# Design review: a minibinder for a Flavobacteriaceae lipocalin-like protein

The target is a lipocalin-like protein from Flavobacteriaceae.

Target sequence: MTRFIPWFLVLIFILPLKAQEKDCPCCSAVYQAFDFWIGSWEVTNKDGTLAGTNTITRVEDGCALREEWQSANGTFTGTSLNYYDKAKGQWKQLWVDNSGNHLDLSGNPVQNGMILSSAPFRRQDGKLYVNRISWTANPDGSVRQLWELLQNEEVTAVIFDGLYRQKKSGTDE

Starting binder: LIEKVKEKIDDDILYIFDESTFSSPKGALIVADQLSTIARNKEMSEEKVKLIEEFYEESKKEYEESLKKQ

Predicted structure:
Amino acid sequence: MTRFIPWFLVLIFILPLKAQEKDCPCCSAVYQAFDFWIGSWEVTNKDGTLAGTNTITRVEDGCALREEWQSANGTFTGTSLNYYDKAKGQWKQLWVDNSGNHLDLSGNPVQNGMILSSAPFRRQDGKLYVNRISWTANPDGSVRQLWELLQNEEVTAVIFDGLYRQKKSGTDE
Amino acid sequence: LIEKVKEKIDDDILYIFDESTFSSPKGALIVADQLSTIARNKEMSEEKVKLIEEFYEESKKEYEESLKKQ
């Protein structure tokens, strides 16, 4: 009795390492430009008093950062989603808070930071204003967040000027 | 006290808040909380800071009372 040897061979091709760079839709460097903000933070006002806590986490496999803010008193809260809009070549934030307010921000990273701004909006005085929020990543690992109201590219008010420091292990937070 | 806040606090700060937010006990307390944070930027006079602190305490009291009526 002669037995036939099966003559079907499956060829397995190893894909080149360059294909691995595309294994993750949001793994390229541009999606990491805001990663300095990831953390569990205590945030202090300019006078050194506690402003609140903020938790920024990677979500959607790195395609977005989620912010969860709570004021020191615990009454004011807000959340944001932060992401790179590849089609527009810009970072974006949508902020929503429990007062019913929202901010729609867009912009670009800068050296050691991020600057996001609102579209121009008109106030009761008939003039155009812009909200600008700036993050600065400091060498010691802290982050400064500055929220300014602008008119004609000039600052008319500072709304928030907070310093982020990572929470220490064992803090009730 | 809400009317005094609207009169004395700069529109460059109050623009953040919708008028309707002030009308509920919880909404007023949320506004007072945010104003308290803004005041810590040392951009307001002592008179305005004190007004915001009074607004916060009154709003907190009224919110707590509103919870008892439910």

All structures and changes in binding described here are computer predictions, not laboratory measurements.

## The binder's loop and helix 3

The first variant is I16→M/T37→Q. In the binder's loop, I16 rests against target W147 and I159 and hydrogen-bonds through its backbone to target N101; T37, on helix 3, touches target F160. Predicted binding is much weaker. M16 keeps the nonpolar contacts but loses the hydrogen bond, while Q37 trades F160 for target N45 and A51. Either longer side chain may fit poorly where a compact, branched one sat.

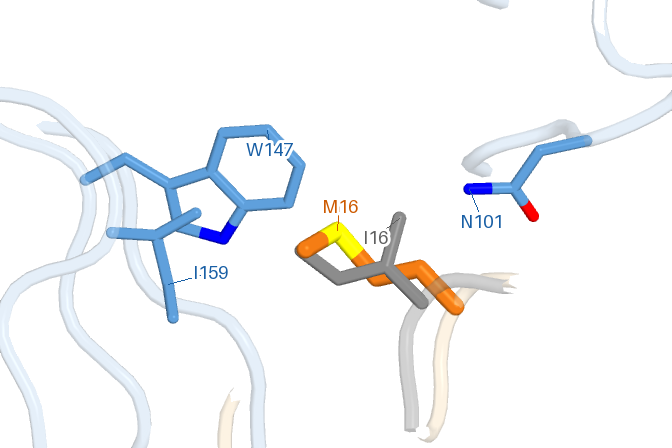
I16→M beside target N101, W147 and I159, with the old side chain gray, the new one orange and target residues blue. Only one of the repeated predictions is pictured each time, with dashes for its possible hydrogen bonds; a bond that most other predictions lack is treated as absent in the text.

I16→R/I30→T changes the same loop position along with helix 3's I30, which lies against target T75, F76, N98 and S99. It comes out behind in the prediction. R16 loses target I159, and T30 only grazes its neighbors, so reduced nonpolar contact at either site is a plausible cause.

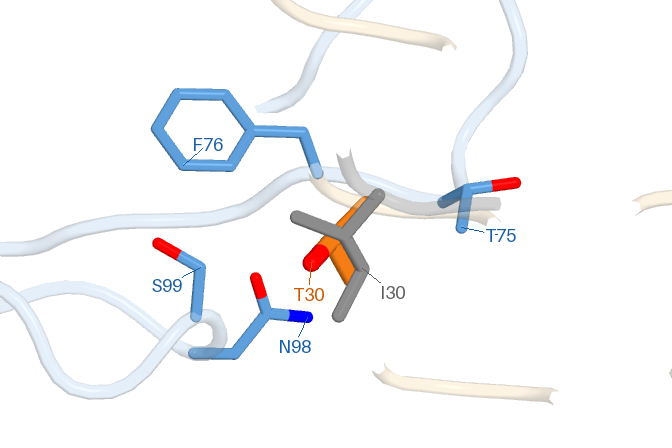
I30→T with target T75, F76, N98 and S99.

D11→K/D12→Q replaces two loop aspartates. D11 bonds through its backbone to target R123, while D12 forms a salt bridge with that arginine and touches target L149. The result is a predicted loss. K11 has no lasting contact, Q12 shifts to target Y129 and T156, and binder Y15 loses part of its seat. Removing negative charge beside an arginine probably unsettles the loop.

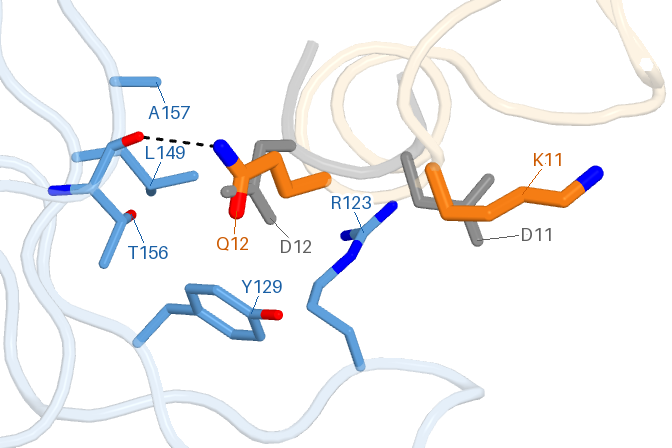
D11→K/D12→Q with target R123, Y129, L149 and T156.

In D12→S/L29→I, the salt-bridging aspartate changes together with L29, a helix 3 contact for target T75. The pair is expected to hurt. I29 still meets T75, but S12 hardly reaches target R123 or L149, making the lost salt bridge the likelier explanation.

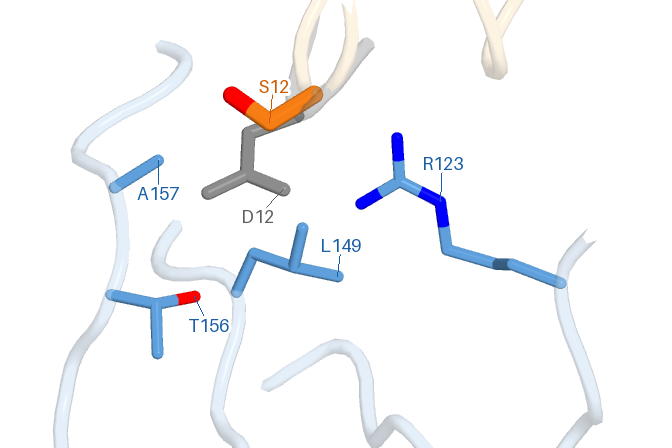
D12→S near target R123, L149 and A157.

Next comes Y15→Q/Q34→M. The loop's Y15 sits among target F121, R123, N131, L149 and I159 and hydrogen-bonds to N131; helix 3's Q34 touches target F76. Predicted binding is weaker. M34 retains F76, whereas Q15 touches only target R123 and Q124. Glutamine probably cannot cover the surface that the aromatic ring does. The starting sequence remains the working design.

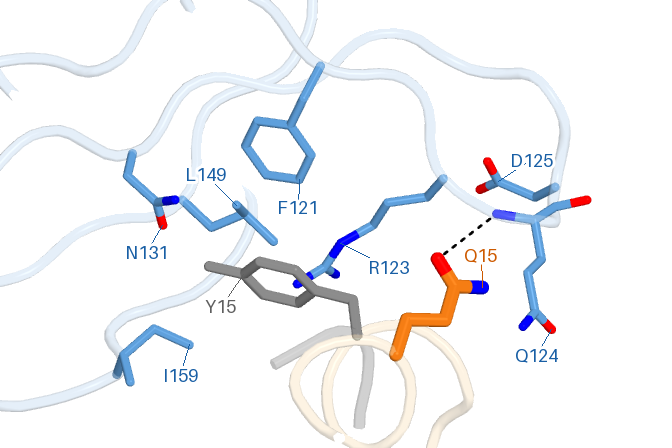
Y15→Q among target F121, R123, Q124, N131, L149 and I159.

## Helix 2 and the surface around target N101

T21→N/S23→E alters helix 2, where T21 touches target S99 and bonds to its backbone, and S23 has no regular partner. This variant comes out ahead in the prediction and becomes the working design. N21 keeps the bond to S99 and adds one to target N101, while E23 stays free of the target. The amide's extra hydrogen bond may explain the gain, though neither substitution is tested alone.

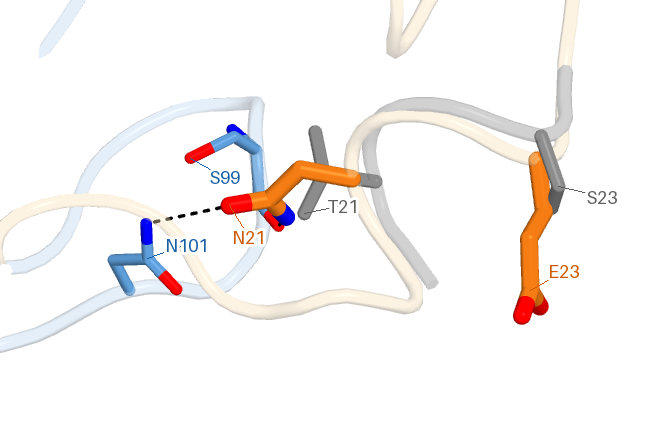
T21→N/S23→E with target S99 and N101.

I16→V/M44→L shortens the residue contacting target N101 and W147 and changes M44, a loop residue without a consistent target contact. The prediction shows a loss. V16 keeps both partners and L44 gains none, so the contacts offer no clear explanation.

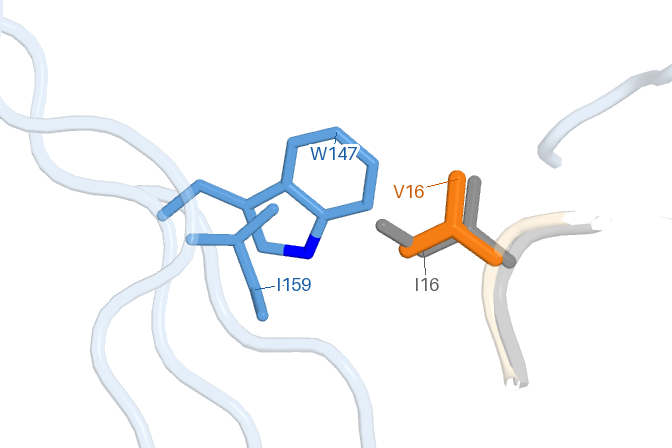
I16→V beside target W147 and I159.

## Polar contacts along the helices

D12→N/D33→L removes two charges. D12 pairs with target R123, while helix 3's D33 hydrogen-bonds to target S71 and N73 and the backbone of target T75 and F76. The variant falls far behind in the prediction. N12 keeps a hydrogen bond to R123 without the salt bridge, and L33 merely touches N73 and T75. Leucine's side chain cannot accept hydrogen bonds, which likely matters against this polar loop, although both substitutions may contribute.

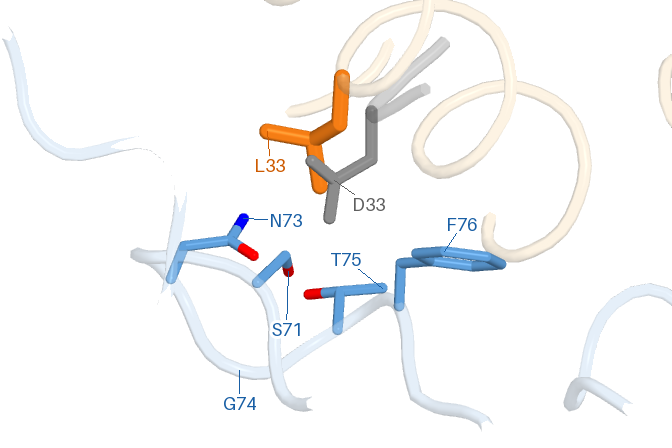
D33→L with target S71, N73, T75 and F76.

D11→L/N41→D changes the loop residue whose backbone meets target R123, plus N41 on helix 3. N41 touches target F160 and hydrogen-bonds to target N45 and the backbone of target K46 and D161. The predicted loss is large. L11 keeps its backbone bond; D41 keeps the bonds to the target backbone but loses the one to N45. A negative charge near target D161 may be unfavorable, as may losing one near R123.

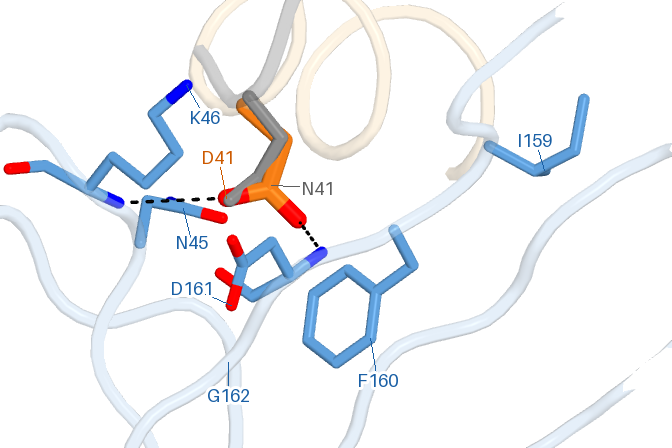
N41→D among target N45, K46, F160 and D161.

I16→T/N21→Q alters both binder partners of target N101, which also contact target W147 and S99, respectively. Binding is predicted to weaken. Q21 still bonds to S99 and N101, but T16 loses nearly all contact, and binder D12 and Y15 lose their bonds to target R123 and N131. A smaller, polar residue at position 16 may leave the whole loop less well anchored.

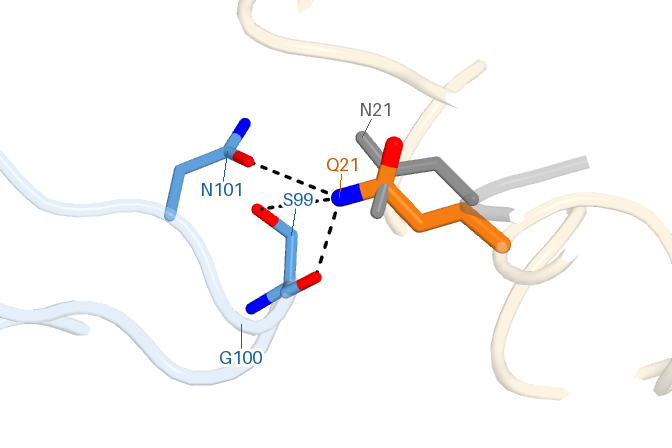
N21→Q beside target S99, G100 and N101.

I38→K/Y56→R puts positive charges where helix 3's I38 touches target I159 and helix 4's Y56 touches target N73. This is expected to hurt considerably. K38 still meets I159, R56 only brushes N73, and binder N21 loses its bond to target N101. A charge beside nonpolar I159 and the missing tyrosine ring are both plausible costs.

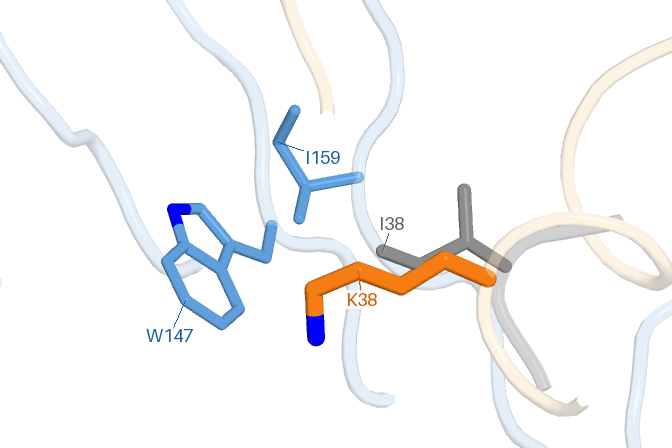
I38→K near target W147 and I159.

D12→E/D33→N lengthens the acid paired with target R123 and neutralizes the one bonded to target S71, N73, T75 and F76. Predicted binding is far weaker. The binder cannot be placed reliably, so its new contacts are unknown. Together with the earlier leucine variant, this suggests that position 33 needs its charge, but both variants also change D12.

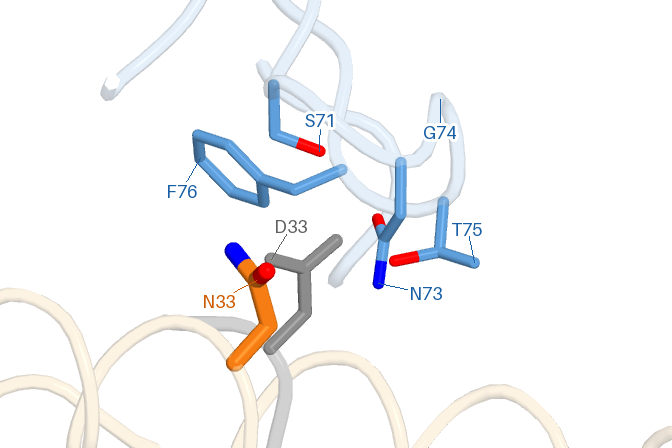
D33→N with target S71, N73, T75 and F76.

## The edge around target N45

K26→Q/N41→E changes two helix 3 residues: K26, with no persistent target contact, and N41, which meets target N45, K46, F160 and D161. It brings a large predicted loss. The binder's position is too uncertain to read contacts from, though both acids tried at position 41 are consistent with repulsion near target D161.

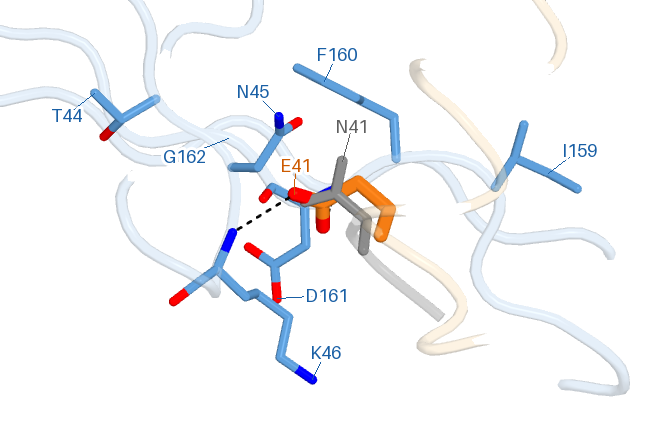
N41→E with target N45, K46, F160 and D161.

In R40→K/K42→A, helix 3's R40 starts against target N45 and D47, forming a salt bridge with the latter, while loop residue K42 skims target V158. Predicted binding is stronger, and both substitutions enter the working design. K40 touches the same residues without the salt bridge, and A42 remains marginal. These contacts do not explain the gain, and neither substitution can take sole credit.

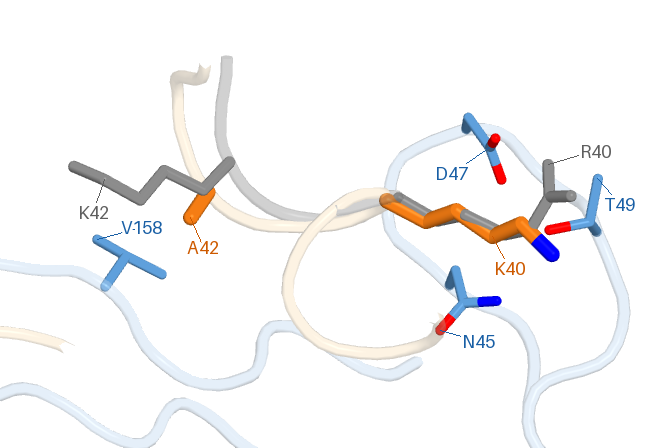
R40→K/K42→A with target N45, D47, T49 and V158.

## Helix 1 and the adjoining loop

I2→V/D10→P changes a helix 1 residue and a loop residue, neither in regular contact with the target. It comes out behind in the prediction. Neither replacement gains a contact, so the effect is presumably indirect, perhaps through proline restricting the loop or valine loosening the binder's fold.

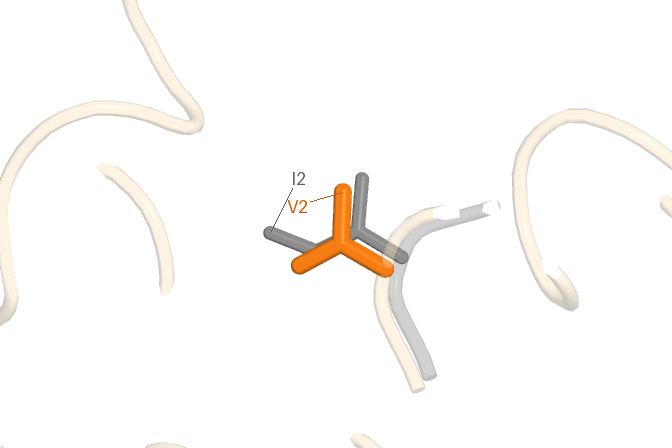
I2→V, with no target residue near enough to draw.

## What the target wants from a binder

The best design overall carries T21→N/S23→E/R40→K/K42→A. It has a confidently modelled interface and stronger predicted binding than the start.

Final binder: LIEKVKEKIDDDILYIFDESNFESPKGALIVADQLSTIAKNAEMSEEKVKLIEEFYEESKKEYEESLKKQ

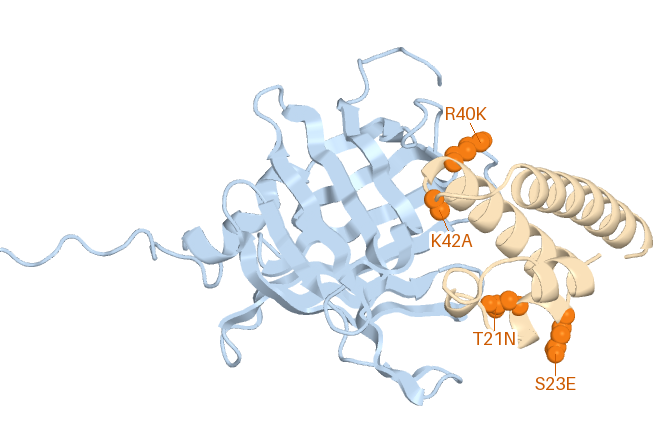
The final complex, with the target pale blue, the binder pale orange and side chains that differ from the start as orange spheres.

Because every variant pairs two substitutions, preferences at single positions are inferences. In the binder's loop, the predictions favor aspartate at 12 facing target R123, tyrosine at 15 among target F121, N131 and L149, and isoleucine at 16 against target W147 and I159. On helix 2, they favor asparagine at 21 bridging target S99 and N101, accompanied by binder E23.

On helix 3, they favor nonpolar I30 and I38, compact T37, aspartate at 33 for the target loop around N73, and neutral asparagine at 41 beside target D161. Binder K40 with A42 is preferred even without a salt bridge to target D47. The predictions argue against acids at binder position 41, positive charge at 16 or 38, smaller polar residues at 15, 16 or 30, and replacing the aspartates at 12 and 33.